User: How can a small binder grip a site where exposed, largely polar loops meet a helix bearing both aromatic and charged side chains? The target is a DUF190 domain-containing protein from Actinomycetes.

Target sequence: MPSASRGLKLTIFARDDDVWNHRPLYYEIVRRARESGLSRALVLRGIEGYGADGIVHTSRLLSLSHSLPLAVVIVDTEDRIRRFVPQLSELVEEGMATLEEVEIITYAPAPG

Starting 76-residue minibinder: SEEELLQRLLALGMSEEFAEYVVRMVRKNPGEKGAKYLAAAENFNKAYLAAGGDPEDEEAVFDAFDAYMKEVEANQ

A model of the two together, with the target as the first chain:
């Protein structure tokens, strides 16, 4: 029997070459989310896009990026997400994140 | 070329993720700064593997690399 609950989807926009302390920024965001007890996080890498500077970045010809856009997506309870958001102030000096209300449906193996 | 650099770093035993990261940082830092960064990353990789580090444990690699680079920067 799946269960359903209310939650938040946090989407953090970054670039694949953003850096924090000699590691990819997206990697550090995921690491902190895991350490904060958030249940899941994923990184989506864009093939083309632009940000506040208006400069289009694309990987159409080669697999190696030219500062490609990416999004870090985290879904959890509102309480956990809102506790996590302030930590992003240290990591993301300028940029954008969005919050969306979602219904979380959890599938679990049948009890034995 | 950047593809040749990536293949070389993979041949040195870097994971795909770490090797791609190093290539991106070299691109972002042209000239002498990028060359020094690349040399440091290659030296780190050699020492990490020699110490028995698992190149596919990306968390361990990045933690160790951060510590290594902080030491390199402190000695300059």
């Amino acid at each position: 029997m799946p269960s359903a609950s209310r939650g938040l989807k946090l989407t953090i926009f970054a670039r694949d070459d953003d850096v924090w302390n000699h590691r990819p920024l997206y990697y550090e965001i995921v690491r902190r989310a895991r350490e904060s007890g958030l249940s899941r996080a994923l990184v989506l890498r864009g093939i083309e896009g632009y940000g506040a500077d208006g400069i289009v970045h694309t990987s159409r010809l080669l697999s190696l990026s030219h500062s490609l856009p990416l999004a870090v997506v985290i879904v959890d309870t509102e309480d956990r997400i809102r506790r996590f958001v302030p930590q992003l102030s240290e990591l993301v000096e300028e940029g954008m994140a969005t919050l969306e209300e979602v219904e979380i449906i959890t599938y679990a193996p049948a009890p034995g | 070329s950047e593809e040749e650099l990536l293949q070389r770093l993979l041949a040195l035993g870097m994971s795909e993720e770490f090797a791609e990261y190093v290539v991106r940082m070299v691109r972002k830092n042209p000239g002498e700064k990028g060359a020094k960064y690349l040399a440091a990353a290659e030296n780190f990789n050699k020492a990490y593997l020699a110490a028995g580090g698992d190149p596919e444990d990306e968390e361990a690699v990045f933690d160790a690399f951060d510590a290594y680079m902080k030491e390199v920067e402190a000695n300059q």

Model: It has to replace the water it displaces from polar groups while covering the available nonpolar surface. Here, binder helix 2 lies across target loop residues D16 to P24 and reaches L64 to H66. Helix 4 runs from target N21 and H22 to helical Y27 and R34. All structures and binding changes are computed predictions, not measurements. Each trial modifies the best design so far, the incumbent, and is compared with it.

User: What does R27P/D63E do?

Model: The modelled interaction gets much weaker. Binder R27, in helix 2, hydrogen-bonds to the backbone of target S65, while D63, in helix 4, forms a salt bridge with target R23. The variant cannot be placed reliably. Proline may distort the helix as well as remove the arginine's contacts, but the swaps are not separated.

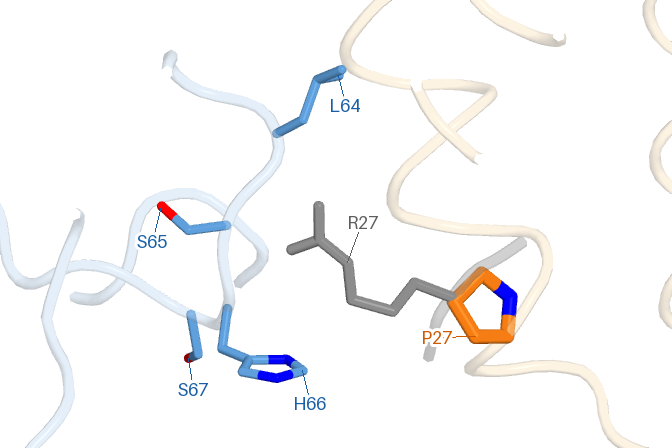
R27P is shown with the old side chain gray, the new one orange, and target L64, S65, H66 and S67 blue. In every panel, a dashed line is a polar contact in that particular model; some don't hold up in repeat predictions, and the text doesn't count them.

User: And E58L alone?

Model: It weakens the modelled interaction. Binder E58, in helix 4, rests against target Y27. Leucine removes the charge and branches the side chain, but with no dependable bound arrangement, the contacts cannot explain the decline.

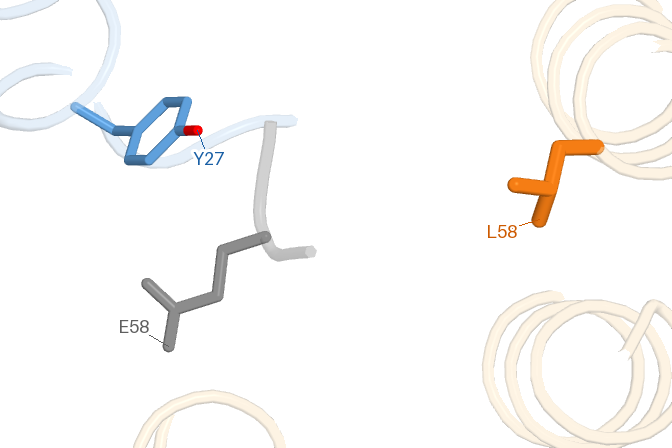
E58L is shown near target Y27, with the variant laid onto the earlier design's pose.

User: How does E17G/Y21F/Y48N fare?

Model: The modelled interaction gets stronger, and this becomes the incumbent. In helix 2, G17 gives up a hydrogen bond to target Y26. Binder F21 loses tyrosine's hydrogen bonds to the target backbone, but still covers target H22, R23 and P24 and adds V19. Position 48, in helix 3, makes no lasting contact either way. A less polar ring may suit this patch, though no single swap can take the credit.

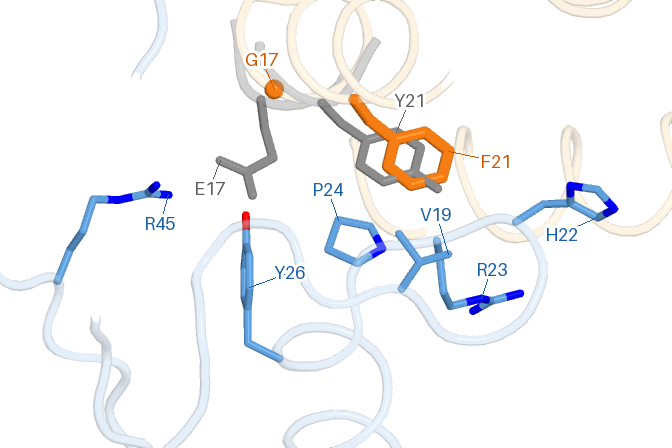
Y21F and E17G are shown with target V19, H22, R23, P24, Y26 and R45.

User: What about L6K/D63Q?

Model: This pair makes the modelled interaction much weaker. Binder L6, in helix 1, only grazes target L64, whereas D63 pairs with target R23. Neutral glutamine cannot keep that salt bridge, a possible cause, although the variant's position is uncertain and the lysine may contribute.

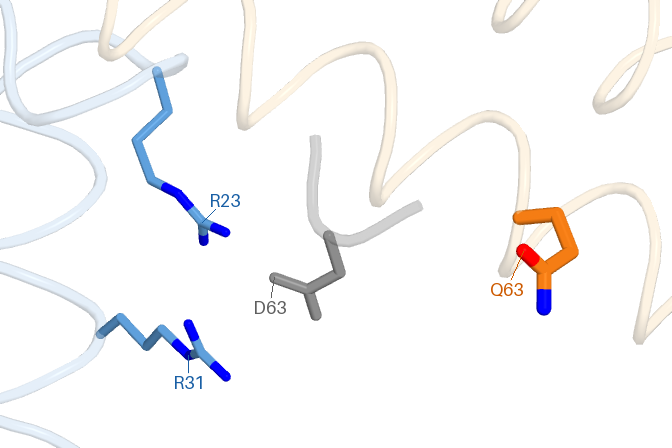
D63Q appears beside target R23 and R31, with the variant overlaid on the earlier pose.

User: What happens with F62D/F65L/D66V?

Model: The modelled interaction is far weaker, with no trustworthy placement. Along the incumbent's helix 4, F62 lies against target R23, P24 and Y27, F65 meets target H22, and D66 brushes the same loop. Removing both rings and putting a charge at 62 probably spoils this packing.

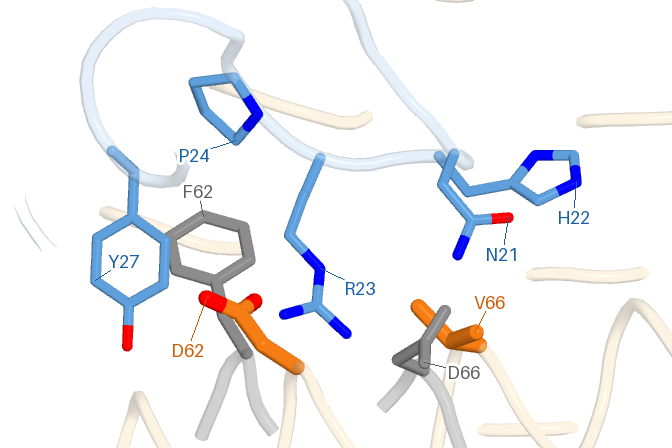
F62D and D66V are shown with target N21, H22, R23, P24 and Y27.

User: And F62Y?

Model: It strengthens the modelled interaction and is carried forward. Binder Y62 keeps the ring's contacts with target R23, P24 and Y27 and gains a backbone hydrogen bond with that arginine. Nearby, binder E59 gains a salt bridge to target R31, although some hydrogen bonds elsewhere disappear. The hydroxyl is the only chemical change, and it may help by subtly reseating helix 4.

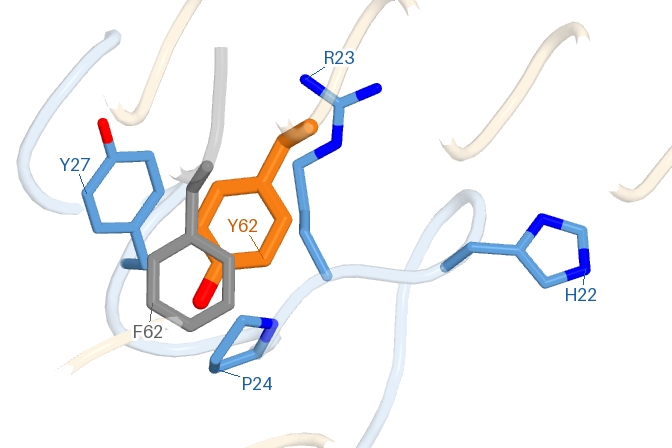
F62Y is shown against target H22, R23, P24 and Y27.

User: What comes of E59N/Y62F/E73N?

Model: A much weaker modelled interaction. Binder N59 touches target Y27 but lacks glutamate's salt bridge to target R31. Farther along helix 4, N73 hardly reaches target H22, to which E73 hydrogen-bonds. F62 keeps tyrosine's contacts. Losing the acids plausibly matters on this arginine-rich face, though removing the hydroxyl probably costs something too.

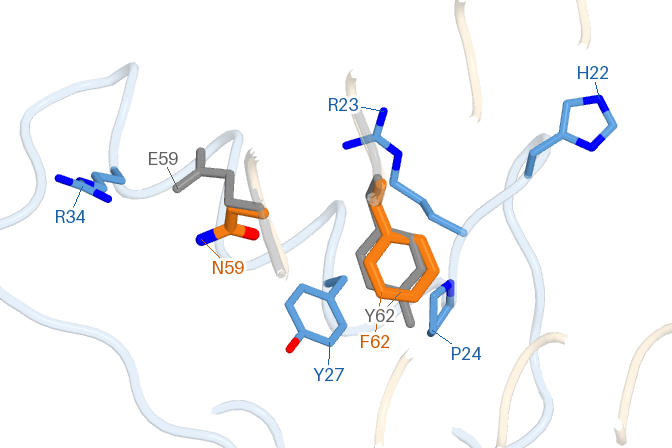
Y62F and E59N appear with target H22, R23, P24, Y27 and R34, the old binder laid onto the new pose.

User: How about P55Y/Y62F/K70S?

Model: The modelled interaction gets weaker. Binder loop position 55 has no stable target contact with either residue, and S70 loses lysine's faint touch on target N21 and H22. F62 packs as before, but the bridge from binder E59 to target R31 disappears. That fits a reversal of the F62Y gain, without excluding the other swaps.

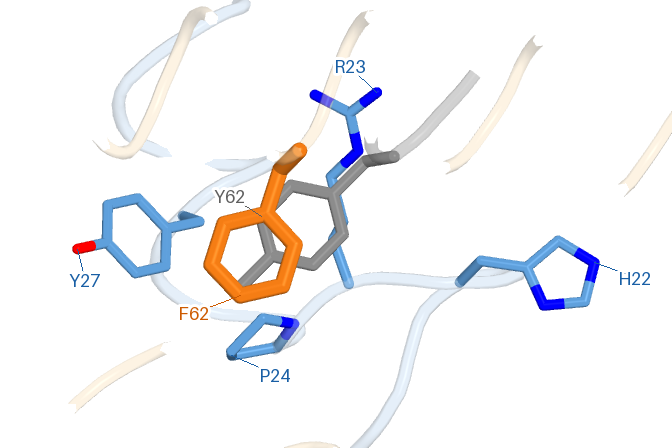
Y62F is shown among target H22, R23, P24 and Y27.

User: What does R27G/K28R/E73K give?

Model: The modelled interaction weakens sharply, and no reliable complex emerges. Binder R27 hydrogen-bonds to the target backbone at L64 and S65, K28 does so at target D17, and E73 bonds to target H22. Glycine removes a side chain and may loosen helix 2, while K73 reverses a charge. Any of the swaps could contribute.

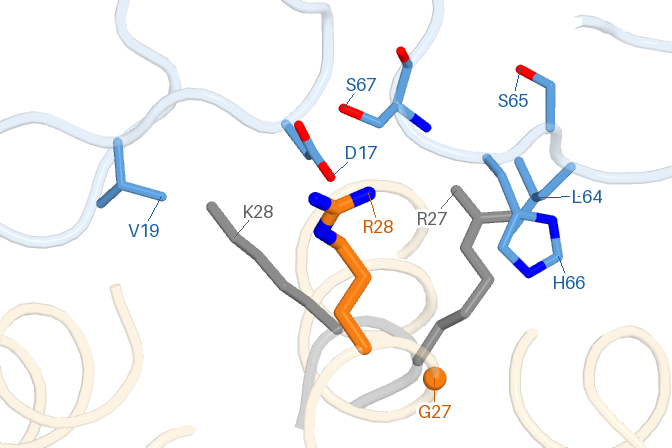
R27G and K28R are overlaid on the earlier pose beside target D17, V19 and L64 to S67.

User: And G17E/E59D?

Model: The modelled interaction grows stronger, making this the incumbent. Binder D59 keeps the salt bridge to target R31, adds one to R34 and gains a hydrogen bond to Y27. The restored binder E17 also leans on target Y27, and binder R24 gains hydrogen bonds to target Y26 and the D16 backbone. The shorter acid may fit the arginines better, despite target E35 remaining close, but E17 could share the credit.

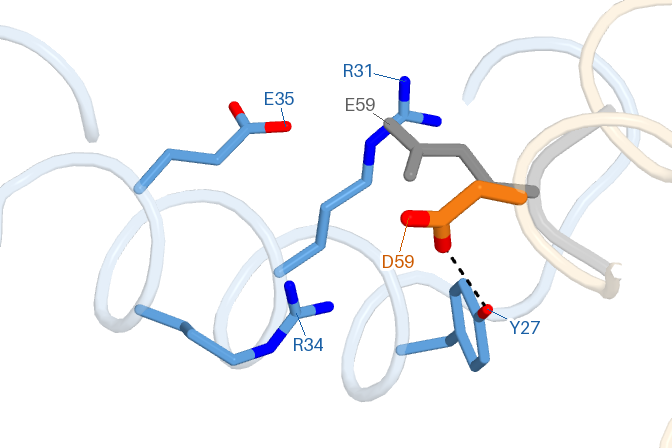
E59D is shown with target Y27, R31, R34 and E35.

User: What is the effect of A50E?

Model: The modelled interaction is essentially unchanged, so the incumbent stays. Neither residue at this helix 3 position makes a sustained contact with the target, which probably explains why the added charge matters little.

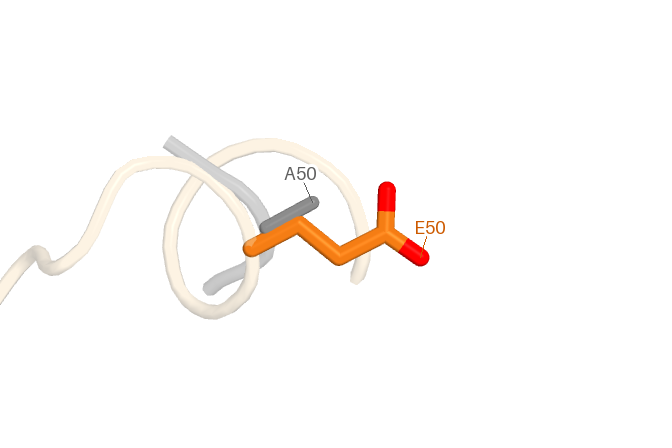
A50E is shown with no target residue close enough to draw.

User: How does D59H/D66N compare?

Model: It leaves the modelled interaction much weaker. Binder H59 still touches target Y27, but the hydrogen bonds there and the salt bridges to target R31 and R34 vanish. Binder N66 hydrogen-bonds to target N21 instead of H22. Both swaps remove negative charge, and the broken arginine pairing is a likely, though not isolated, cause.

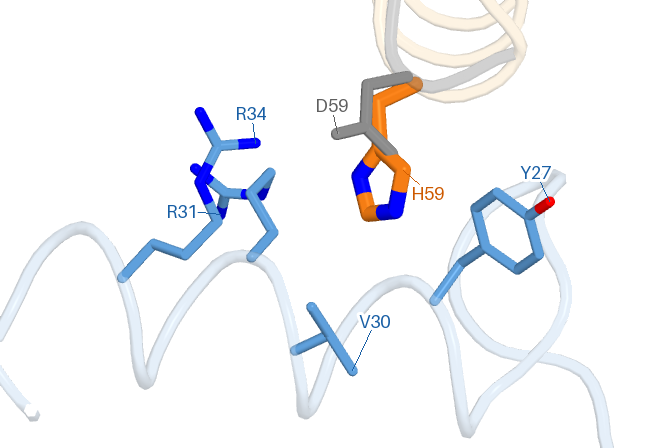
D59H appears with target Y27, V30, R31 and R34, the old binder laid onto the new pose.

User: What about E2L/Y62S?

Model: The modelled interaction becomes far weaker. Binder S62 retains contact with target R23, including the backbone hydrogen bond, but no longer covers P24 or Y27. In helix 1, L2 gains contacts with target L64 and S65. The ring's broad surface seems to matter more than these additions.

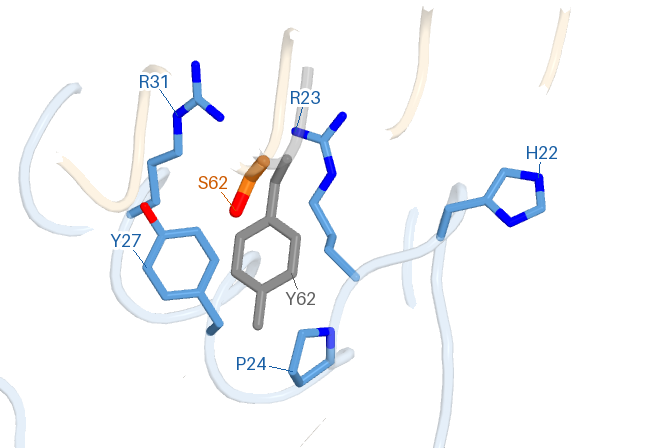
Y62S is shown beside target H22, R23, P24, Y27 and R31.

User: And K36E/E58F?

Model: The modelled interaction holds about level, and neither swap is kept. Binder position 36, in helix 3, remains without a steady partner. F58 rests on target Y27 as glutamate does, although binder E17 loses that contact and D59 loses its bridge to target R31. Position 58 apparently need not be acidic here, so charge alone is a doubtful explanation for the E58L result.

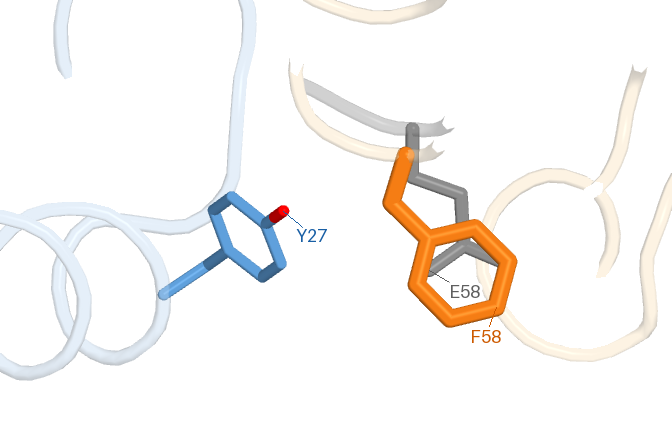
E58F is shown next to target Y27.

User: What does F21Y/R27Q do?

Model: There is little change in the modelled interaction, and the incumbent stands. Binder Y21 keeps target H22, R23 and P24 but loses V19. Q27 lies against target S65 without arginine's hydrogen bond, while binder K28 gains a salt bridge to target D17. These shifts may cancel, and they caution against crediting Y21F alone for the earlier gain.

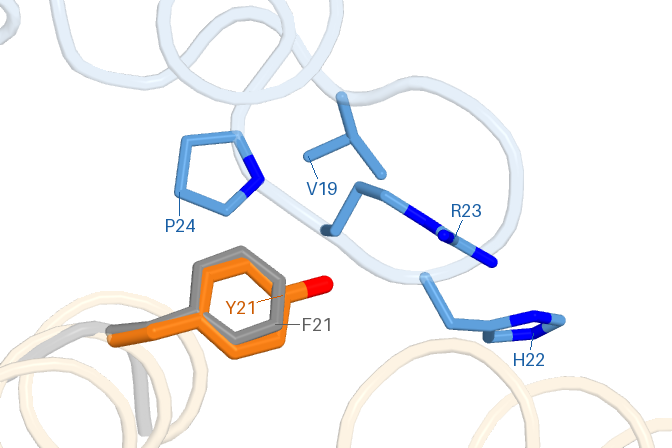
F21Y is shown with target V19, H22, R23 and P24.

User: How does K28H/D59W/D63W fare?

Model: The modelled interaction gets much weaker, leaving the binder's placement unresolved. In the incumbent, D59 and D63 together pair with target R23, R31 and R34, and K28 holds the backbone of target D17. Tryptophans erase that charge pairing and may crowd the interface, while histidine may lack lysine's reach.

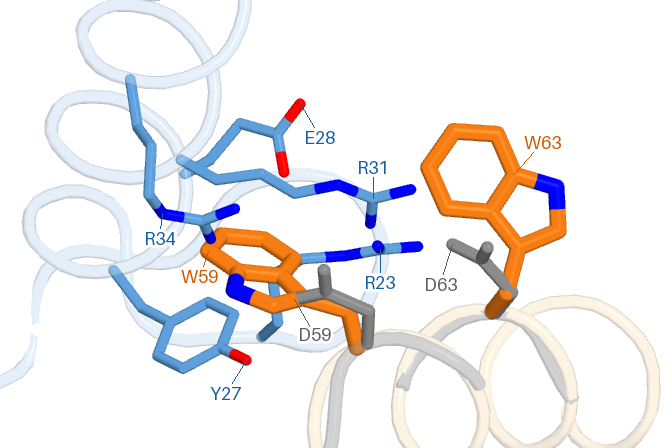
D59W and D63W are overlaid on the earlier pose beside target R23, Y27, E28, R31 and R34.

User: What happens with Y62Q/E73I?

Model: These swaps greatly weaken the modelled interaction. Glutamine lacks the ring that covers target P24 and Y27, and isoleucine's side chain cannot hydrogen-bond to target H22. Either loss could matter, but the variant's own contacts are too uncertain to read.

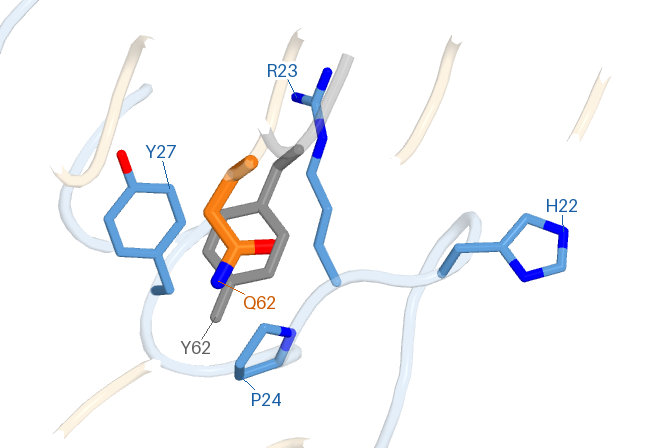
Y62Q is shown near target H22, R23, P24 and Y27.

User: And F21D/D66W?

Model: The modelled interaction is much weaker, with no convincing bound geometry. Aspartate puts a charge where binder F21 covers target V19 and H22 to P24. Tryptophan replaces the small acid that touches target N21 and hydrogen-bonds to H22. Lost packing and crowding are both plausible causes.

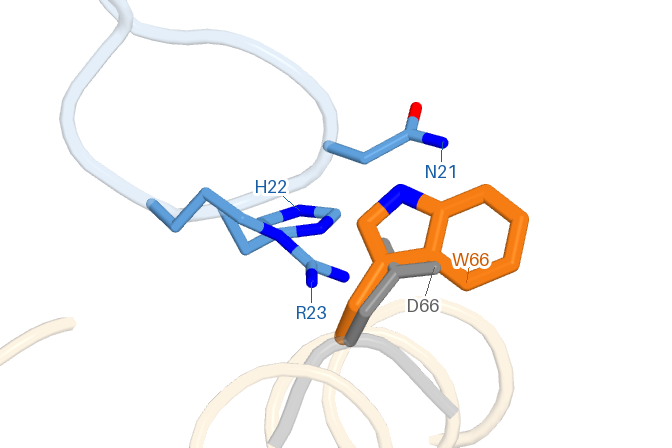
D66W appears with target N21, H22 and R23, the variant laid onto the earlier pose.

User: Which design ranks best overall?

Model: The incumbent formed by G17E/E59D, whose modelled interaction is much stronger than the start's. With position 17 back to glutamate, its net changes are Y21F/Y48N/E59D/F62Y.

Its sequence: SEEELLQRLLALGMSEEFAEFVVRMVRKNPGEKGAKYLAAAENFNKANLAAGGDPEDEDAVYDAFDAYMKEVEANQ

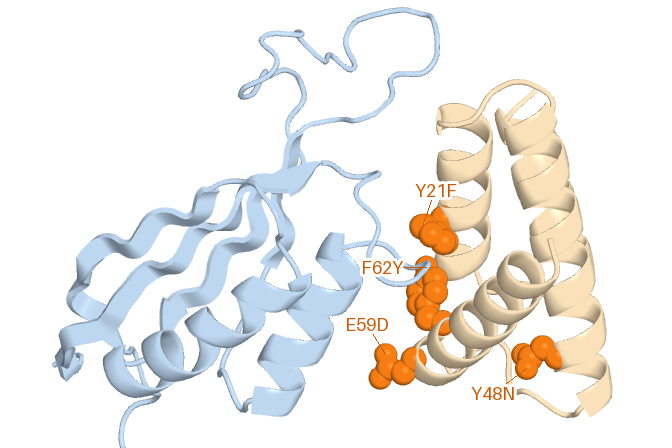
The whole final complex is shown with the target pale blue, the binder pale orange, and side chains that differ from the start as orange spheres.

User: What does this target want from a binder?

Model: The predictions favor aromatic rings at binder positions 21 and 62, against the target loop around R23 and P24. Tyrosine is preferred at 62, the only gain traced to a single swap, while either phenylalanine or tyrosine appears workable at 21.

They also favor aspartates at binder 59 and 63, facing target R23, R31 and R34. Around target H22, the favored design offers hydrogen bonds from D66 and E73 and nonpolar surface from F65 and M69. On helix 2, long polar side chains at 24, 27 and 28 reach the target's loop backbones, with glutamine apparently tolerated at 27.

The predictions argue against removing the rings, replacing the acids at 59 and 63 with neutral or bulky residues, and placing proline or glycine at 27 or leucine at 58. Most of this evidence comes from combined swaps, so it supports the overall pattern more firmly than any one residue.